# Side-chain changes in a minibinder against an AsnC family protein

The target, a putative AsnC family transcriptional regulator from Pseudomonadota: MSLNQVDRQILALLQKDASLSTAEIADKVGLSQSPCWRRIARLEQEGYITNKVAILDAKLLGFDMLVYAHVRLSSHGRDQLAQFEKLIMSYDEVTECYSMAGTMDFMLRIISKGIEGYELFVRDKLLCLEYVQEVHSNVTMTCVKRSTALPL

The starting 90-residue minibinder: MLEYFQREASDEIKRAIEKAKEDEVEIRLRFVLRPEDDLGLSGEEYIKKFRAIVGVIAMDYARDWRLVESEAEEGEDNRFEVRVRLRRRQ

Computed backbone of the complex, before any changes:
Amino acid sequence: MSLNQVDRQILALLQKDASLSTAEIADKVGLSQSPCWRRIARLEQEGYITNKVAILDAKLLGFDMLVYAHVRLSSHGRDQLAQFEKLIMSYDEVTECYSMAGTMDFMLRIISKGIEGYELFVRDKLLCLEYVQEVHSNVTMTCVKRSTALPL
Amino acid sequence: MLEYFQREASDEIKRAIEKAKEDEVEIRLRFVLRPEDDLGLSGEEYIKKFRAIVGVIAMDYARDWRLVESEAEEGEDNRFEVRVRLRRRQ
């Protein structure tokens, strides 16, 4: 399914403010409400719009520690990789996890309450795994840019 | 810039652990914030970040070494010091 220009305009509006009503979107893209509603529904059904969530202020909520960690496993059976991935899926502290090309196996984005929260997470949930050989972490200093928007 | 500080701190801690002859090591890490490297953070914020850098590095060695002390303070002229004490696990 290909996207036309109106579909892209709808997505551009929604990715900046998902609280816009169908009427507001229709007005901005030059449609009446019924055709606009059907286009939005189709975009959702086809998976172009995957979720609608609130974006929270991490500092106000006490999550002031953001770390990017690279993890290397000591041996790679398919079972050990699958087990690690499954465990990571269960950890709320891990907001992103990517398998990596190169010398490290995974990159994790970890958010926690202070360095103490980070220490507990790494010790209790990563280093307890016998097959985790190395964890190399970088602390972020300032947030220069943070955006969920795609360059449509 | 501050990525450089973490790399140097990591090297100093690694050397101290590799050369350790006793069950404890103490390391004094010094950071000098130059004007061109200033991120506009307060001294208190920098203290938190430098402590966090040390804590992150220490976790690389957590299986064999326990971090028993990490104290950071702001000195004069944009100087910061973190005192680190590690103890070998039994």
């Amino acid at each position: 399914m290909s996207l036309n220009q109106v579909d892209r305009q709808i997505l551009a509006l929604l990715q900046k403010d998902a609280s816009l009503s169908t009427a507001e979107i229709a007005d901005k893209v030059g449609l009446s409400q019924s055709p606009c509603w059907r286009r939005i529904a189709r975009l959702e059904q086809e998976g172009y719009i995957t979720n609608k969530v609130a974006i929270l202020d991490a500092k106000l909520l006490g999550f002031d520690m953001l770390v990017y960690a690279h993890v290397r496993l000591s041996s790679h059976g398919r079972d050990q990789l699958a087990q690690f991935e499954k465990l990571i899926m269960s950890y709320d502290e891990v907001t992103e996890c990517y398998s990596m090309a190169g010398t490290m196996d995974f990159m994790l984005r970890i958010i926690s309450k202070g360095i103490e929260g980070y220490e507990l997470f790494v010790r209790d949930k990563l280093l307890c795994l016998e097959y985790v050989q190395e964890v190399h972490s970088n602390v972020t200093m300032t947030c220069v840019k943070r955006s969920t928007a795609l360059p449509l | 810039m501050l990525e450089y500080f973490q790399r140097e701190a990591s090297d100093e801690i690694k050397r101290a652990i590799e050369k350790a002859k006793e069950d404890e090591v103490e390391i004094r890490l010094r950071f000098v914030l130059r004007p061109e490297d200033d991120l506009g953070l307060s001294g208190e914020e920098y203290i938190k970040k430098f402590r966090a850098i040390v804590g992150v590095i220490a976790m690389d060695y957590a299986r064999d070494w326990r971090l028993v002390e990490s104290e950071a303070e702001e000195g004069e002229d944009n100087r910061f010091e973190v005192r680190v004490r590690l103890r070998r696990r039994q």

The site combined a target strand (V135 to V139), the loop after it (T140 to T142), a helical face running from I115 to L127, and nearby K59, D64 and M65. The binder addressed it mainly with helix 2 and the flanking loops. All structures and outcomes here came from computational prediction, not from measurement. Below, target residues are always marked as such, and all others are the binder's.

## Along the target's loop

Carrying L2Q, the binder formed a predicted interaction that roughly matched that of the running best, then the starting design. Near the N terminus, L2 had rested against target M141, whereas the polar glutamine only grazed target N138 and V139. D60 gained hydrogen bonds to target S137, which may have compensated. The change was not kept.

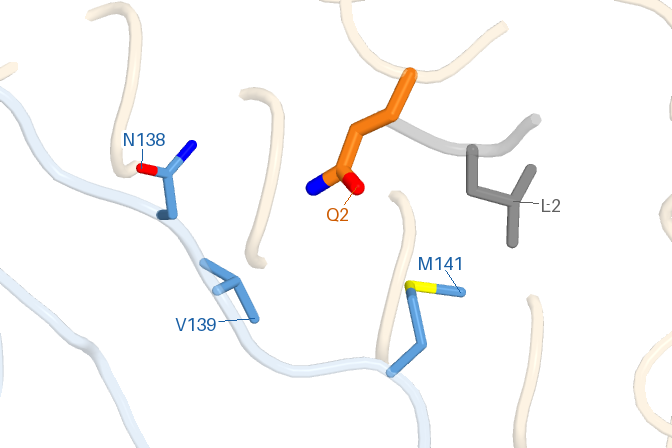
L2Q beside target N138, V139 and M141, with the old side chain in gray, the new one in orange and target residues in blue. Only one of the repeated predictions is pictured each time, with dashes for its possible hydrogen bonds; a bond that most other predictions lack is treated as absent in the text.

Introducing L41Q decreased the binder's predicted affinity. This loop leucine had leaned on target T142, and the mutant could not be placed reliably on the target. A nonpolar side chain may suit that spot better than an amide, and leucine stayed.

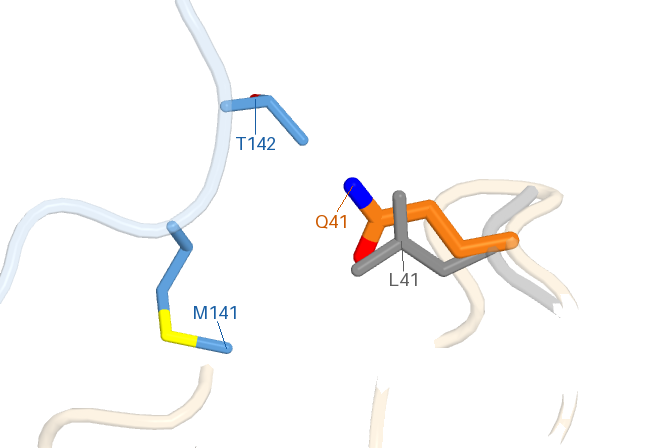
L41Q overlaid on the earlier design's pose, with target M141 and T142.

## Helix 2 and the loop after it

For V56W, the predicted verdict was far worse. V56, in helix 2, had nestled among target Y118, S137 and V139. No trustworthy binding pose emerged with tryptophan, whose large ring probably could not fit there.

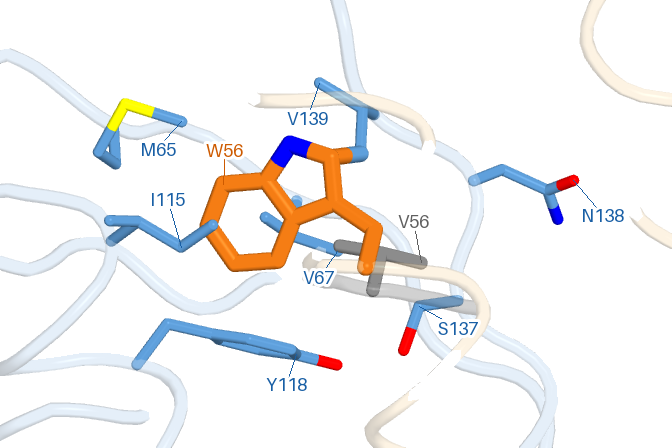
V56W among target M65, V67, I115, Y118 and S137 to V139.

Assessed against the target, the V56Q mutant was predicted to bind far less strongly than the running best. Its placement was also uncertain. Glutamine is smaller than tryptophan but longer and more polar than valine, so the two results suggested a snug, hydrophobic space. Valine was retained.

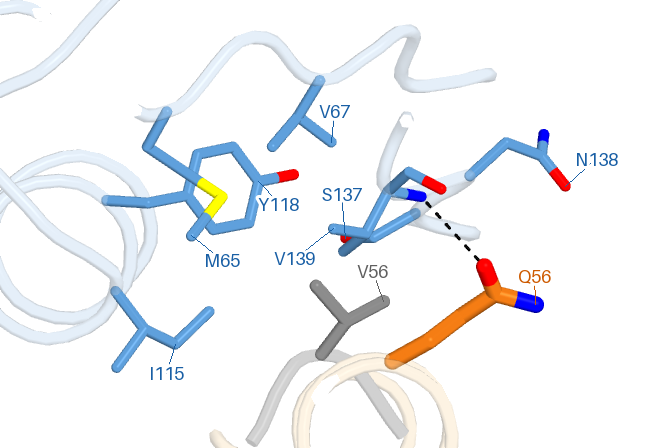
V56Q among target M65, V67, I115, Y118 and S137 to V139.

What M59H with R63I produced was weaker modelled binding. M59 in helix 2 had lain against target E119 and V122, which histidine only brushed. In the following loop, R63 had hydrogen-bonded to the backbone of target L127, L129 and V132, while isoleucine held no lasting contact. Either loss could have mattered, and both changes were dropped.

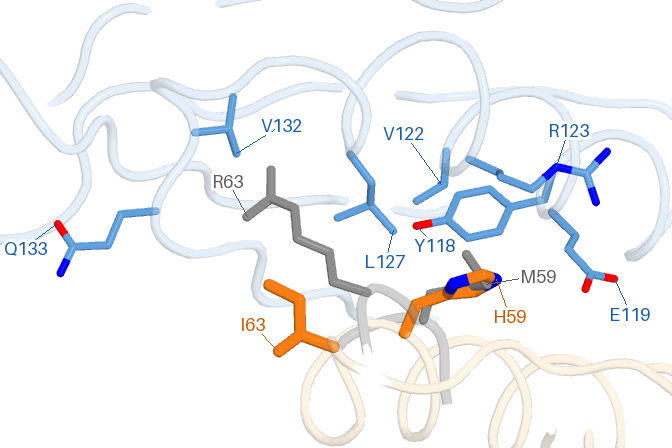
M59H and R63I near target Y118, E119, V122, R123, L127 and V132.

With R63P alone, the predicted interaction was about as strong as that of the running best. Proline also gave up the arginine's hydrogen bonds, so these seemed dispensable, perhaps because exposed hydrogen bonds compete with water. That cast suspicion on M59H in the previous pair without proving it responsible. The starting design remained the running best.

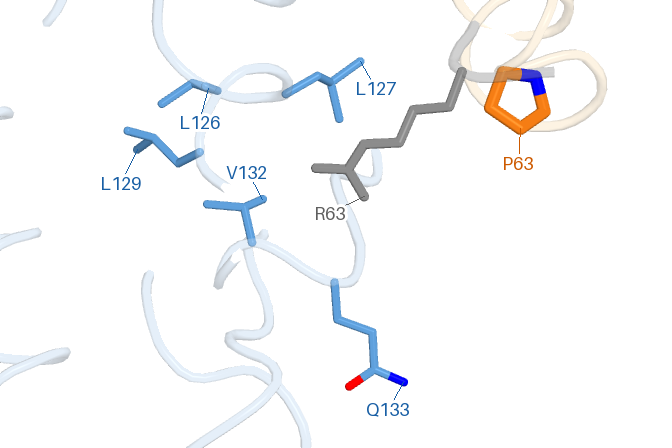
R63P beside target L126, L127, L129, V132 and Q133.

## The binder's loops and helix 1

Introducing L2F and L39S together lowered the expected affinity. Phenylalanine preserved the contact with target M141, but the small, polar serine lost the hold that loop residue L39 had on target M141 and T142. L41 also came away from target T142. Thinner hydrophobic cover was a plausible cause, although neither change was tested alone. Neither was kept.

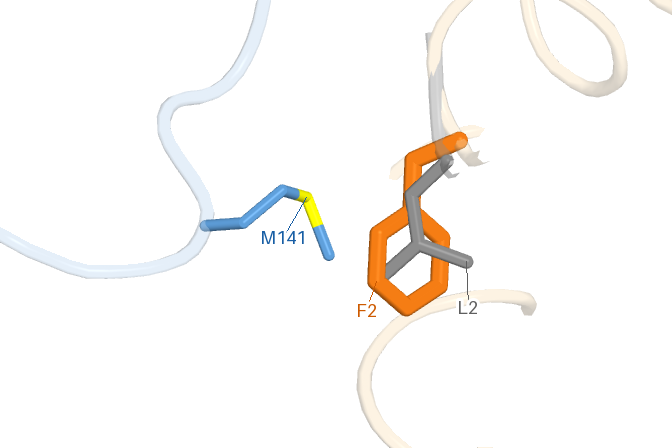
L2F next to target M141.

For I13V, the computed call was better. Neither isoleucine nor the shorter valine at this helix 1 position touched the target consistently, so direct contacts did not explain the gain. Elsewhere, D60 picked up hydrogen bonds to target S137 while Q6 lost one, possibly reflecting a shift in how the binder sat. This mutant became the running best.

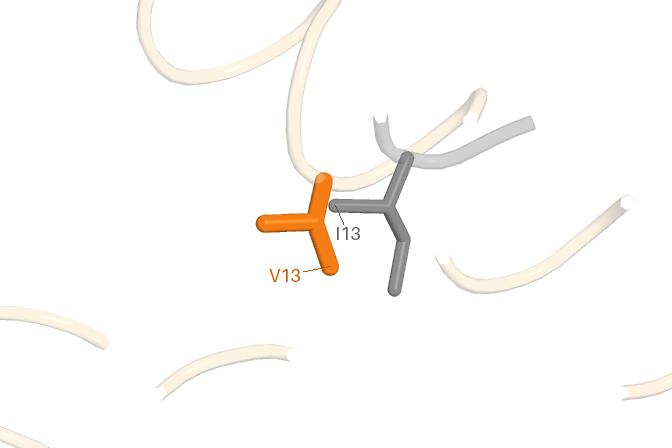
I13V, with no target residue near enough to be drawn.

## Between the target's strand and helical face

Carrying D60F and L67I, the binder made a weaker predicted interaction than the running best. D60 in helix 2 had sat along target V135 to S137, hydrogen-bonding to that serine. Phenylalanine's side chain cannot make those bonds, and it found no stable contact. In strand 2, L67 had touched target I115 and E119, while isoleucine scarcely reached the latter. The effects could not be separated, and the pair was discarded.

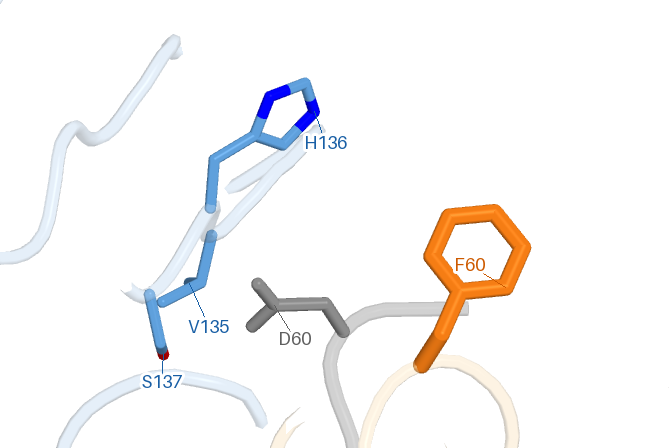
D60F beside target V135, H136 and S137.

The G55V mutant was predicted to bind more strongly than the running best. Glycine in helix 2 had only skimmed target I115, whereas valine settled against both target I115 and E119. A52 also gained contact with target I115. The added nonpolar bulk probably filled a gap between the helices, and G55V was carried forward alongside I13V.

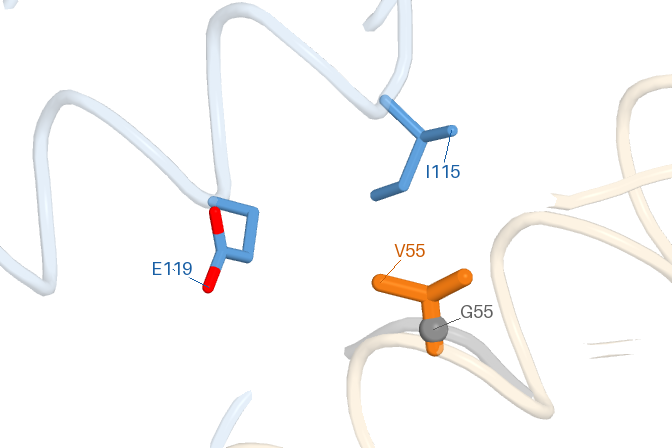
G55V facing target I115 and E119.

What K49S with R51H yielded was much weaker predicted binding. Both positions lay in helix 2. Serine still touched target M141 but lost the lysine's hydrogen bond to the backbone of target T140. Histidine met target I115 but gave up the arginine's salt bridge to target E116. Reach and positive charge probably mattered at one or both positions, so the original residues stayed.

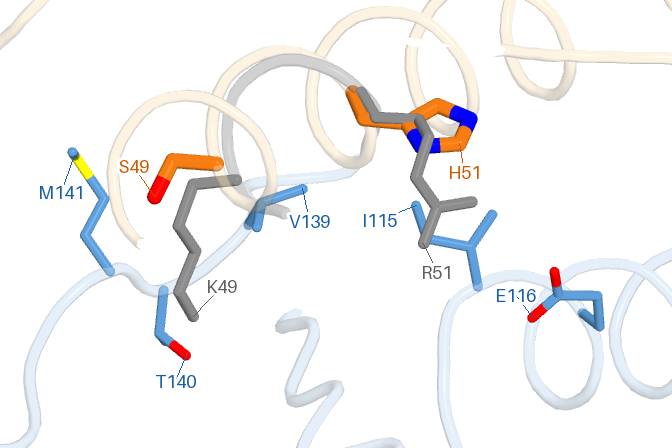
K49S and R51H with target I115, E116, V139, T140 and M141.

## The binder's strand 2

With L67I alone, the modelled interaction was weaker than that of the running best. Leucine had by now been lying against target E116 and E119, with its backbone hydrogen-bonded to the latter. Isoleucine kept only a faint touch on target E119, perhaps because it branches closer to the backbone. The change was rejected, and it may also have contributed to the earlier loss with D60F.

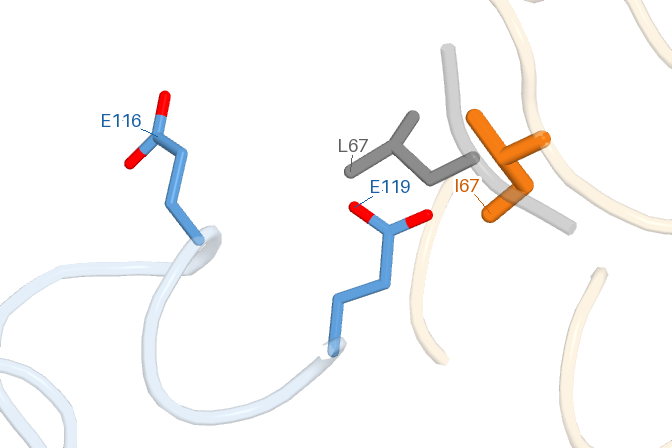
L67I beside target E116 and E119.

Introducing L67M also reduced the computed affinity. The flexible, unbranched methionine hardly met target E119, and K48 lost its salt bridge to target D64. Two hydrophobic replacements had now fared worse, suggesting that leucine's particular shape mattered. L67 stayed.

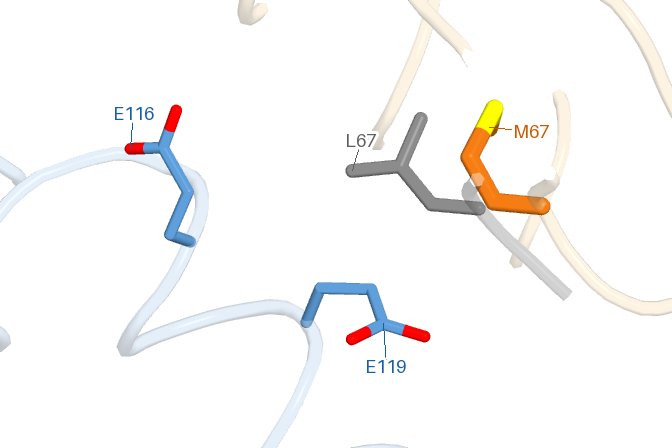
L67M beside target E116 and E119.

## Opposite target H136 and S137

For D60E, the predicted call was no real difference. The longer glutamate kept a hydrogen bond to the backbone of target S137 and traded the bond to that serine's side chain for one to target H136. The exchange appeared roughly even and was not adopted.

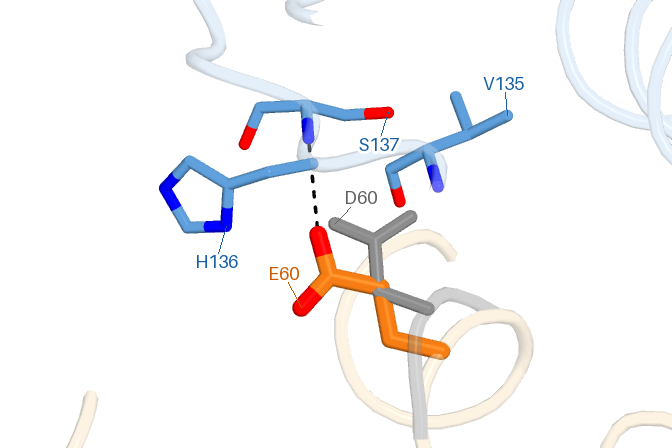
D60E along target V135, H136 and S137.

The mutant combining D60N and R63P was expected to bind more strongly than the running best. Asparagine still lay against target H136 and hydrogen-bonded to the backbone of target S137, while proline shed the arginine's hydrogen bonds and only grazed target L127. I53 gained contact with target M141, but other contacts were lost, leaving no clear explanation. R63P had been neutral in an earlier background and D60N was never tested alone, so the gain belonged to the pair. Both were kept.

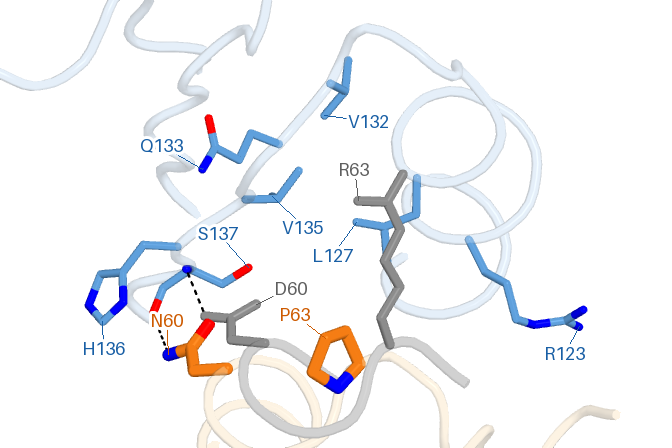
D60N and R63P with target R123, L127, V132, Q133 and V135 to S137.

## What this target wants

The best design overall carried I13V, G55V, D60N and R63P. Its interface was modelled with confidence, and it was predicted to bind far better than the start.

Its sequence: MLEYFQREASDEVKRAIEKAKEDEVEIRLRFVLRPEDDLGLSGEEYIKKFRAIVVVIAMNYAPDWRLVESEAEEGEDNRFEVRVRLRRRQ

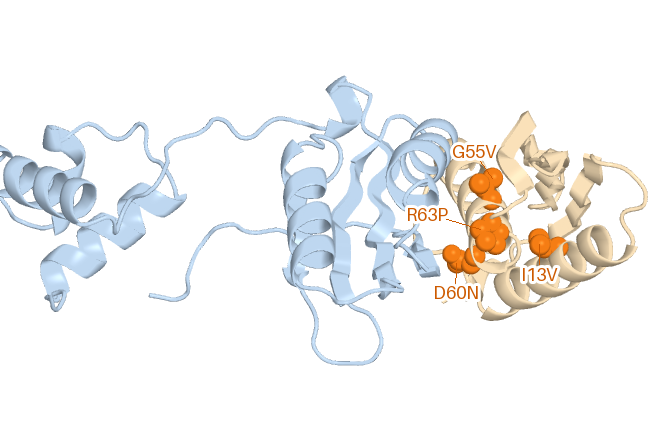
The whole final complex, with the target in pale blue, the binder in pale orange and side chains that differ from the start as orange spheres.

The predictions favored compact hydrophobic side chains at the center of helix 2, with valine at 55 against target I115 and valine at 56 against target V139. Around them, they favored keeping leucines at 39 and 41 by the target's loop, methionine at 59 and leucine at 67 on its helical face, and the long, positive K49 and R51 toward target T140 and E116. The evidence for 39, 49, 51 and 59 came only from paired changes.

Position 60 did well with polar side chains able to hydrogen-bond to the backbone of target S137. Position 63 did not need arginine, and valine was preferred to isoleucine at 13, away from the interface. The predictions argued against bulky or polar residues at 56, glutamine at 41, shortening 49 and 51 together, and even conservative replacements for L67.